Q: The target is a DUF721 domain-containing protein from Vibrio, possibly just one domain of it: MRLERIKEGEFKRLAQLKAFEGVLAQESSTVANKFHLIGVNFTQQVQYAVRAGRTDTLRAWRMDHLTTLIKSHGITRMEVRFSEKPDGS

The starting binder is an antibody Fv, numbered sequentially along each chain: VH: QVQLQQSGPGLVKPSQTLSLTCGISGDSISSKYTTWNWLRQSPSRGLEWLGRTYVNDSWKNDYAVSMKSRITINPDTSRNQFSLQLNSVTPEDTAVYYCARELEVDPDEPIYRMDVWGRGTLVTVSS VL: QSVLTQPPSASGTPGQRVTISCSGSSSNIEDNTVNWYQQVPGKPPKLLIYYNNKRPSGVSDRFSGSKSGTSASLAISGLQSEDEADYYCEADDDNSRAIVFGGGTKLTVL

Folding the sequences together gives this model.
Amino acid sequence: MRLERIKEGEFKRLAQLKAFEGVLAQESSTVANKFHLIGVNFTQQVQYAVRAGRTDTLRAWRMDHLTTLIKSHGITRMEVRFSEKPDGS
Amino acid sequence: QVQLQQSGPGLVKPSQTLSLTCGISGDSISSKYTTWNWLRQSPSRGLEWLGRTYVNDSWKNDYAVSMKSRITINPDTSRNQFSLQLNSVTPEDTAVYYCARELEVDPDEPIYRMDVWGRGTLVTVSS
Amino acid sequence: QSVLTQPPSASGTPGQRVTISCSGSSSNIEDNTVNWYQQVPGKPPKLLIYYNNKRPSGVSDRFSGSKSGTSASLAISGLQSEDEADYYCEADDDNSRAIVFGGGTKLTVL
Repeated sequence: MRLERIKEGEFKRLAQLKAFEGVLAQESSTVANKFHLIGVNFTQQVQYAVRAGRTDTLRAWRMDHLTTLIKSHGITRMEVRFSEKPDGS
Repeated sequence: QVQLQQSGPGLVKPSQTLSLTCGISGDSISSKYTTWNWLRQSPSRGLEWLGRTYVNDSWKNDYAVSMKSRITINPDTSRNQFSLQLNSVTPEDTAVYYCARELEVDPDEPIYRMDVWGRGTLVTVSS
Repeated sequence: QSVLTQPPSASGTPGQRVTISCSGSSSNIEDNTVNWYQQVPGKPPKLLIYYNNKRPSGVSDRFSGSKSGTSASLAISGLQSEDEADYYCEADDDNSRAIVFGGGTKLTVL
């Protein structure tokens, strides 16, 4: 499945277009107690991970802030996945 | 304390290559969540971002589209510095050139900012 | 011509509040964060505001930033003579895939 790293604004636009078939909060392996936001389109075989800014670094969110963001984009269901390892770096 | 030390010639002839170097003290060019940028400032065009270098899995460069055909930014990890080369200069490339560190992501808030700047180098392109 | 538009000048008297506007579009200010820089003549830009409204350590709380739609604003309260400087807004522009700056605003303290 192809991974694309997109800014928050593009994630919002794709959510408005109903492009996601699933939304995933993946616990960060690098930022303690925070999660990466991923939109999934199984039909097109693509995942959209939200990047923090000007590079490929993924944005990490507190769950309460992520919940607010997701609801503001009209998303009512999200899978949460926890990491096997604690954030070490 | 992070400091950026700029060096390079202040006078360049038209059609030649402008070359500048930015030395880094108090930080590593290979630091996570950090990018190393070149910018310039002139009265006619104001502040312009030229490009950046950074490392994640490998070294990467991003260049402003307007500069892409003429610009090269090279990291030098052994000397903890990065360079700017701008080919085929004209008098319109006369400007004060800056290097700047940008923090891209931080563990608590994924935000970016250019927080450390070099002092600037005036480069005049003249025959 | 700057992608981000600022008034070329602004002025105020000591103690007053002044605002500096920065106008852009959906591809820059609306969808991306805004930073502000202060530049005293002869010196490099200094980060003043980042992430729309946050202040780095050592920047007075007289400075504040805000963003609404395609516009951003820098406000300076309790204006002081040392605030006389050039002020620049900055954001990513998704169309040009570049960092873009406003044209700058020269603030004069009368």

How does it sit?

A: The structures and binding effects here are computed, not observed. Target Arg54 forms salt bridges with heavy Glu102, light Glu90 and light Asp92, and rests against heavy Arg52, heavy Tyr112 and light Ile99. Light Asp92 and Asp94 pair with target Lys7, and heavy Lys60 with target Asp56. Each step is compared with the template, the best design so far.

Q: Are aspartate in place of heavy Tyr54 and proline in place of light Tyr51 an improvement or a regression?

A: A predicted regression. The CDR-H2 tyrosine lies against target Thr55, while the CDR-L2 one grazes target Arg59. Losing either ring may matter, but the variant cannot be placed reliably.

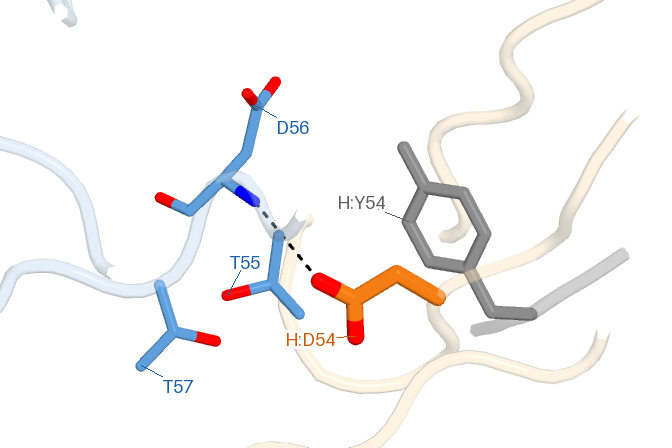
Aspartate in place of heavy Tyr54 near target Thr55 and Asp56, with the old side chain gray, the new orange and target residues blue. The close-ups each come from a single predicted structure, whose polar contacts are dashed; the discussion ignores those that don't recur across predictions.

Q: Do methionine in place of heavy Glu102, histidine in place of heavy Tyr112 and leucine in place of light Tyr51 improve or worsen binding?

A: They are predicted to worsen it. Both original CDR-H3 residues contact target Arg54, and methionine cannot supply glutamate's salt bridge. That is a plausible cause, though the new pose is uncertain.

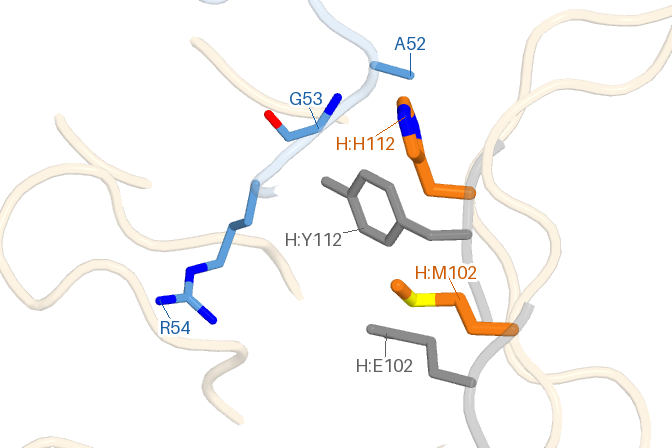
Methionine at heavy 102 and histidine at heavy 112, near target Ala52, Gly53 and Arg54.

Q: With serine in place of heavy Tyr33, tryptophan in place of heavy Arg52 and lysine in place of heavy Tyr112, is binding tighter or looser?

A: Looser, as modelled, with no dependable pose. Tyr33 covers target Thr57 and Arg52 hydrogen-bonds to target Arg54's backbone. Both may be missed, and lysine could repel that arginine.

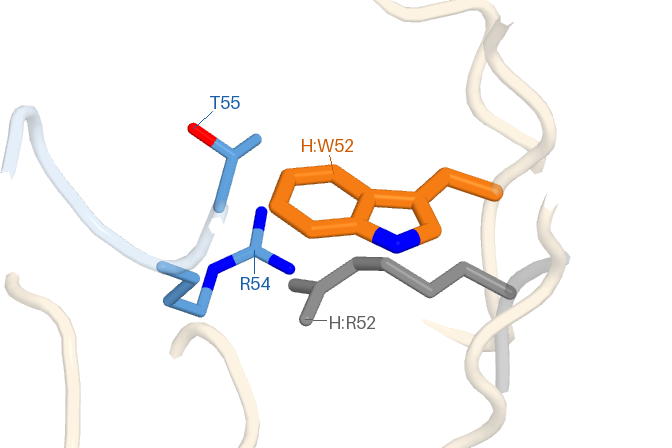
Tryptophan in place of heavy Arg52, near target Arg54 and Thr55.

Q: On the heavy chain, do aspartate in place of Thr35, isoleucine in place of Pro107 and asparagine in place of Asp108 weaken or strengthen binding?

A: They are expected to weaken it. In the template, Thr35 brushes target Thr55, Pro107's backbone hydrogen-bonds to target Lys34, and Asp108 grazes that lysine. Removing the nearby negative charge might hurt, but the new contacts are unresolved.

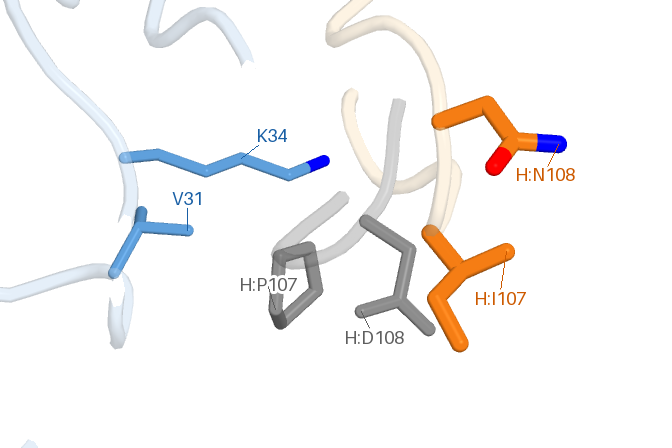
Isoleucine at heavy 107 and asparagine at heavy 108, overlaid on the earlier pose near target Val31 and Lys34.

Q: What would you expect from leucine in place of heavy Glu104 and valine in place of light Ile99?

A: Roughly unchanged predicted binding. Glutamate's contacts with target Arg54 and Thr55, including a backbone hydrogen bond, disappear, and leucine finds no lasting partner. Valine still meets Arg54. Those glutamate contacts seem dispensable, and the template stays.

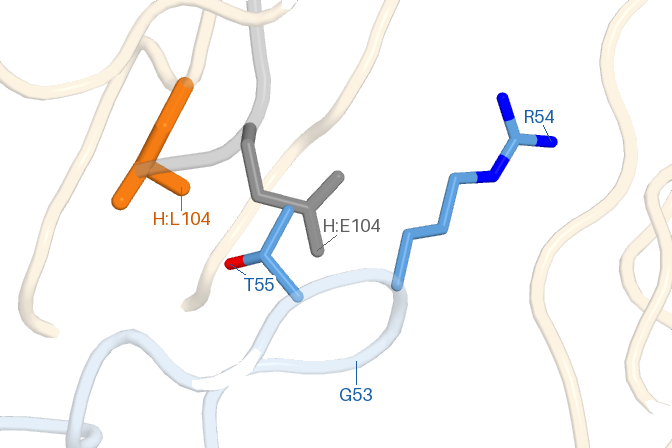
Leucine in place of heavy Glu104, near target Gly53, Arg54 and Thr55.

Q: What verdict would you give tryptophan in place of heavy Tyr112?

A: Neutral in the prediction, so tyrosine stays. Another aromatic ring might rest against target Arg54 similarly, but the pose is too uncertain to say.

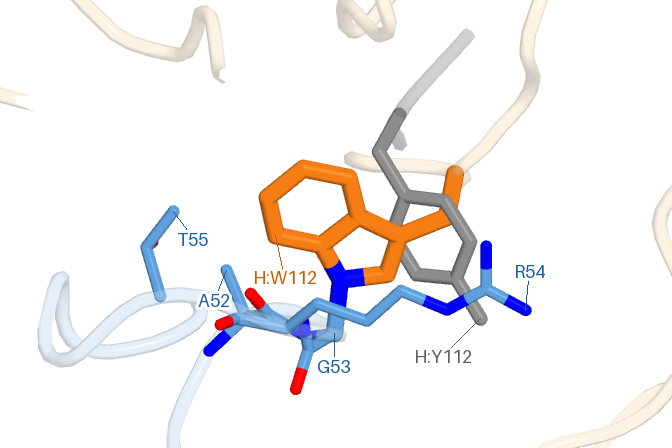
Tryptophan in place of heavy Tyr112, near target Ala52, Arg54 and Thr55.

Q: Are isoleucine in place of heavy Val105 and asparagine in place of light Asp31 an improvement or a regression?

A: Neither; they are predicted to perform on par. Valine lies against target Ala52, whereas isoleucine only skims target Thr57 and Leu58. Heavy Glu104 picks up Ala52, perhaps compensating, and light 31 loses a faint contact with target Gly9.

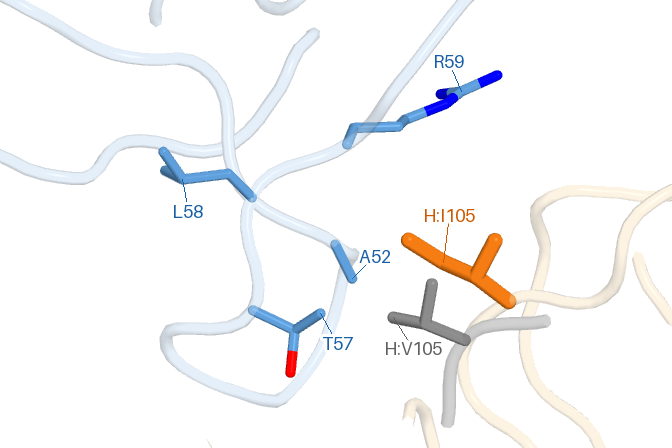
Isoleucine in place of heavy Val105, near target Ala52, Thr57 and Leu58.

Q: Do lysine in place of heavy Asn56, isoleucine in place of light Asp31 and arginine in place of light Tyr51 improve or worsen binding?

A: They worsen it, by prediction. The originals make only glancing contacts, with target Asp56 and Thr57, Gly9, and Arg59 respectively. Added positive charge may suit this arginine-rich surface poorly, though no trustworthy pose supports that.

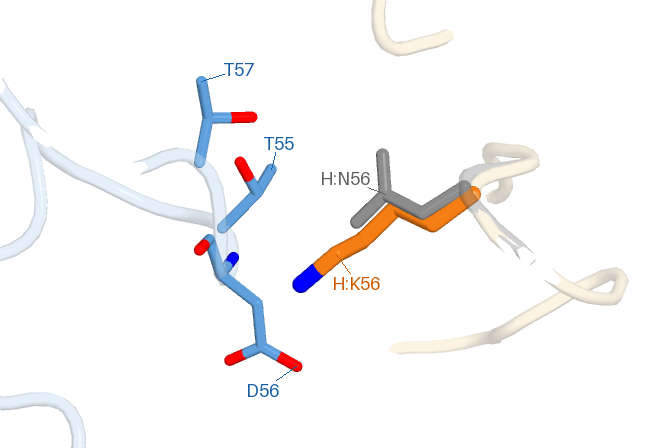
Lysine in place of heavy Asn56, overlaid on the earlier pose near target Thr55, Asp56 and Thr57.

Q: Is binding tighter or looser with arginine in place of heavy Lys32 and alanine in place of heavy Asp108?

A: Neither; predicted affinity matches the template. Arginine gains a marginal contact with target Thr30. Alanine grazes target Lys34, as aspartate does, plus target Arg59 and Ala60, so aspartate's charge apparently contributes little.

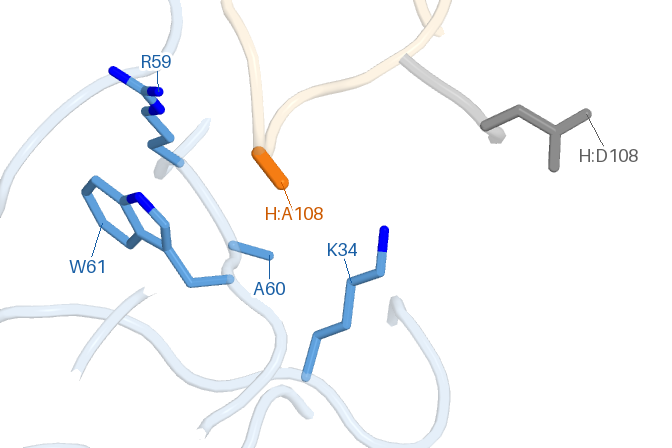
Alanine in place of heavy Asp108 near target Lys34, Arg59 and Ala60, with the old binder overlaid on the new pose.

Q: Do leucine in place of heavy Tyr33, alanine in place of heavy Asp108 and tryptophan in place of light Ile99 weaken or strengthen binding?

A: They weaken modelled binding and leave the pose unclear. Since that alanine is tolerated in the previous step, suspicion falls on losing the ring over target Thr57 or crowding target Arg54 with tryptophan.

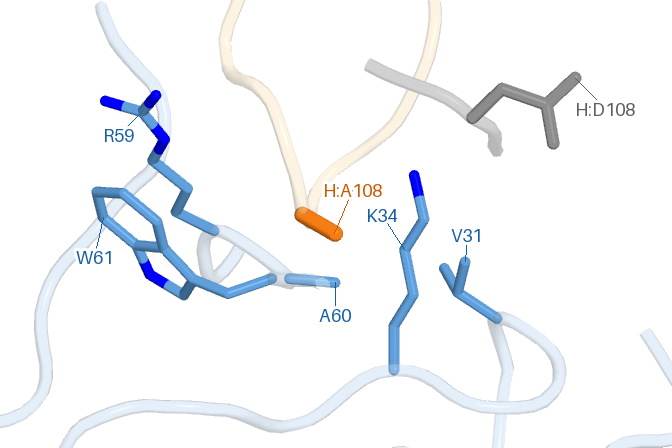
Alanine in place of heavy Asp108, overlaid on the earlier pose near target Lys34, Arg59 and Ala60.

Q: What would you expect from leucine in place of heavy Tyr112, serine in place of light Asn35 and leucine in place of light Glu90?

A: Weaker binding, likely. All three originals border target Arg54, Asn35 only faintly. The variant has no settled pose, but removing an aromatic neighbour and a salt bridge could leave that arginine poorly accommodated.

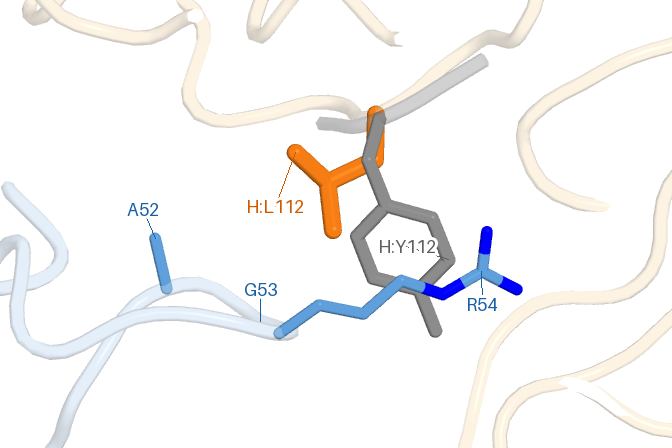
Leucine in place of heavy Tyr112, overlaid on the earlier pose near target Ala52, Gly53 and Arg54.

Q: What verdict would you give glutamate in place of heavy Asp108 and alanine in place of heavy Pro110?

A: Favourable; predicted binding goes up, and this becomes the template. Where aspartate only grazes target Lys34, glutamate lies against target Trp61 and His65, hydrogen-bonds to His65, and bonds through its backbone to target Arg59. Alanine keeps proline's Arg59 contact. Heavy Tyr54 and Tyr112 gain hydrogen bonds to the target backbone. Glutamate's reach may help, as may a loop freed of one proline.

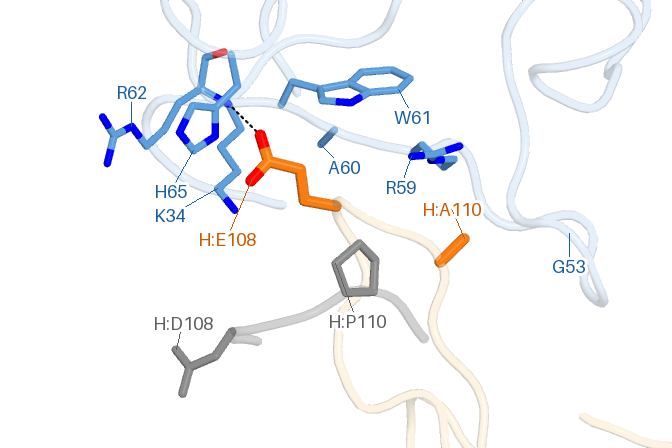
Glutamate at heavy 108 and alanine at heavy 110 near target Arg59, Trp61 and His65, with the old binder overlaid on the new pose.

Q: Is leucine in place of heavy Pro107 an improvement or a regression?

A: A predicted improvement, and the new template. Proline by now only skims target Arg59, while leucine settles against target Thr57, probably burying more nonpolar surface. Heavy Tyr33 also meets Thr57 and light Asp31 pairs with target Arg13, although heavy Tyr112 loses its bond to target Gly53.

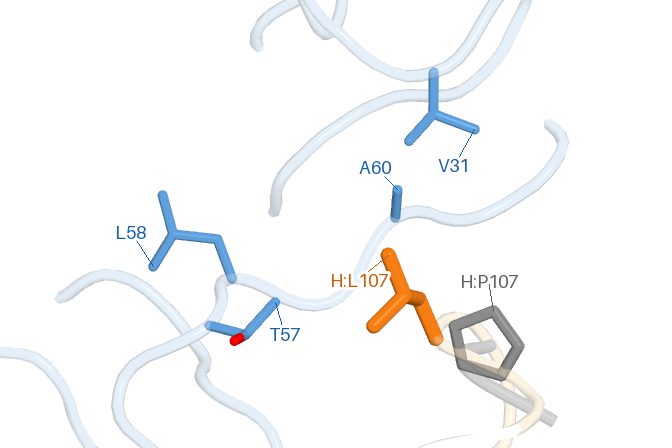
Leucine in place of heavy Pro107, near target Val31, Thr57 and Leu58.

Q: Do glutamate in place of heavy Asp57, leucine in place of heavy Glu104 and glutamate in place of light Asp92 improve or worsen binding?

A: They improve predicted binding greatly, and all enter the template. Heavy 57, previously without a partner, reaches target Arg5 for a salt bridge. Leucine sits against target Ala52 and Thr57, where glutamate only brushes target Ala52 and Thr55; heavy Leu107 gives up Thr57. Light Glu92 keeps the salt bridge to target Lys7 and still touches target Arg54, but without bridging to it. No replacement can take sole credit, and Leu104's earlier neutral showing suggests its value depends on its surroundings.

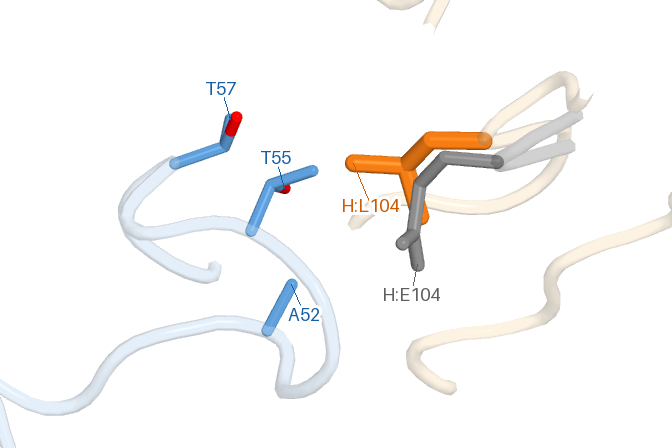
Leucine in place of heavy Glu104, near target Ala52, Thr55 and Thr57.

Q: Does tyrosine in place of heavy Val55 make a tighter or a looser binder?

A: Neither, as computed, so valine stays. Although this position is in CDR-H2, neither side chain engages the target consistently.

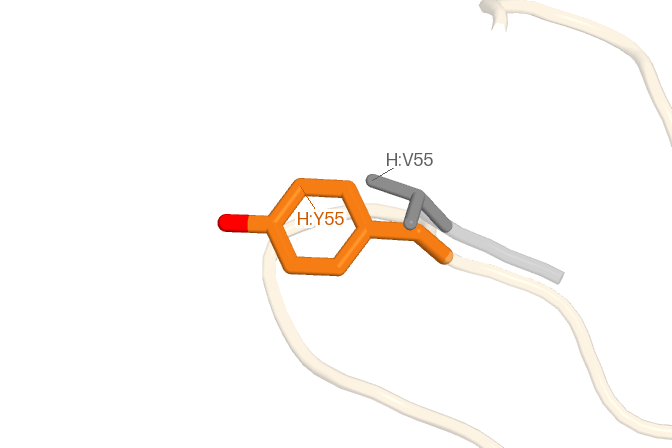
Tyrosine in place of heavy Val55, with no target residue close enough to draw.

Q: Do phenylalanine in place of light Ser27 and threonine in place of light Ser96 weaken or strengthen binding?

A: Predicted binding holds steady, and the template stays. These CDR-L1 and CDR-L3 positions lack lasting target contacts before and after.

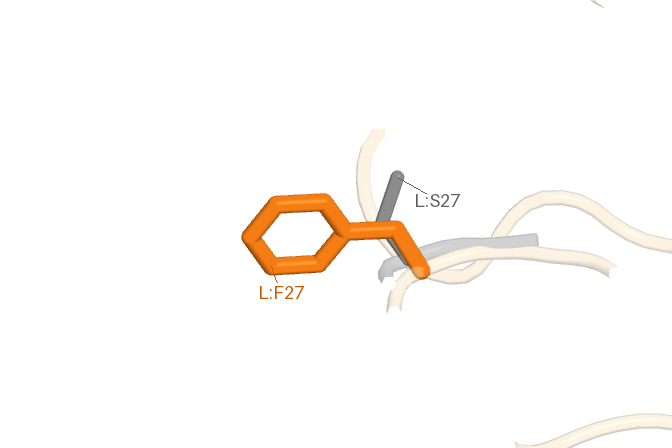
Phenylalanine in place of light Ser27, with no target residue close enough to draw.

Q: What would you expect from arginine in place of heavy Asn56 and glycine in place of heavy Leu104?

A: Expect much weaker binding. Asparagine now hydrogen-bonds to target Asp56's side chain and backbone, whereas arginine merely skims target Thr55 and Thr57. Glycine loses leucine's contacts with target Ala52 and Thr57. Heavy Tyr33, Thr35 and Tyr54 lose contacts too, and gains by heavy Leu107 and light Glu92 apparently cannot compensate.

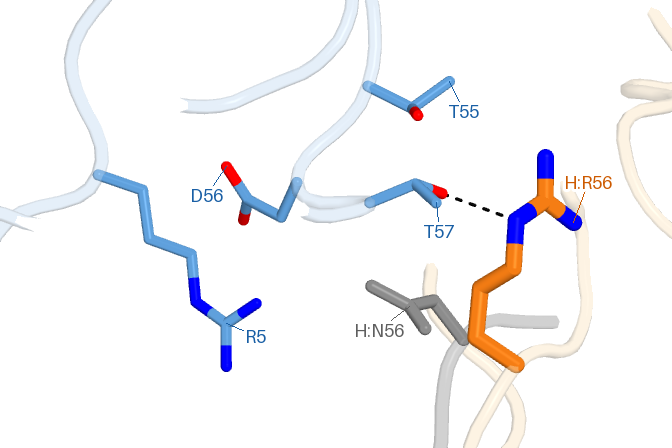
Arginine in place of heavy Asn56, near target Arg5, Thr55, Asp56 and Thr57.

Q: Which design is best overall?

A: The one carrying heavy Glu57, Leu104, Leu107, Glu108 and Ala110 with light Glu92, predicted to bind far better than the start through a confidently modelled interface: VH: QVQLQQSGPGLVKPSQTLSLTCGISGDSISSKYTTWNWLRQSPSRGLEWLGRTYVNESWKNDYAVSMKSRITINPDTSRNQFSLQLNSVTPEDTAVYYCARELLVDLEEAIYRMDVWGRGTLVTVSS VL: QSVLTQPPSASGTPGQRVTISCSGSSSNIEDNTVNWYQQVPGKPPKLLIYYNNKRPSGVSDRFSGSKSGTSASLAISGLQSEDEADYYCEAEDDNSRAIVFGGGTKLTVL

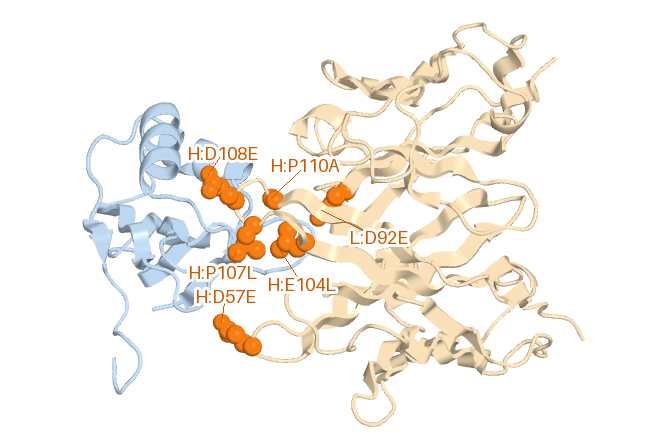
The final complex, with the target pale blue, the binder pale orange and side chains that differ from the start as orange spheres.

Q: What does this target want from a binder?

A: The predictions favour enclosing target Arg54 with acids at heavy 102 and light 90, an aromatic ring at heavy 112, and heavy Arg52 and light Ile99 alongside. They favour glutamates at heavy 57 for target Arg5 and heavy 108 for target Lys34 and His65, plus acids at light 92 and 94 for target Lys7.

Target Ala52, Thr55 and Thr57 suit nonpolar or aromatic cover from heavy Leu104, Tyr33 and Tyr54, while target Asp56 suits heavy Asn56 and Lys60. Leucine is preferred to proline at heavy 107, although its Thr57 contact does not persist.

The predictions discourage stripping the acids or rings around target Arg54, long basic side chains at heavy 56, and glycine at heavy 104, though each warning rests on combined replacements. Extra bulk away from the target brings no predicted gain.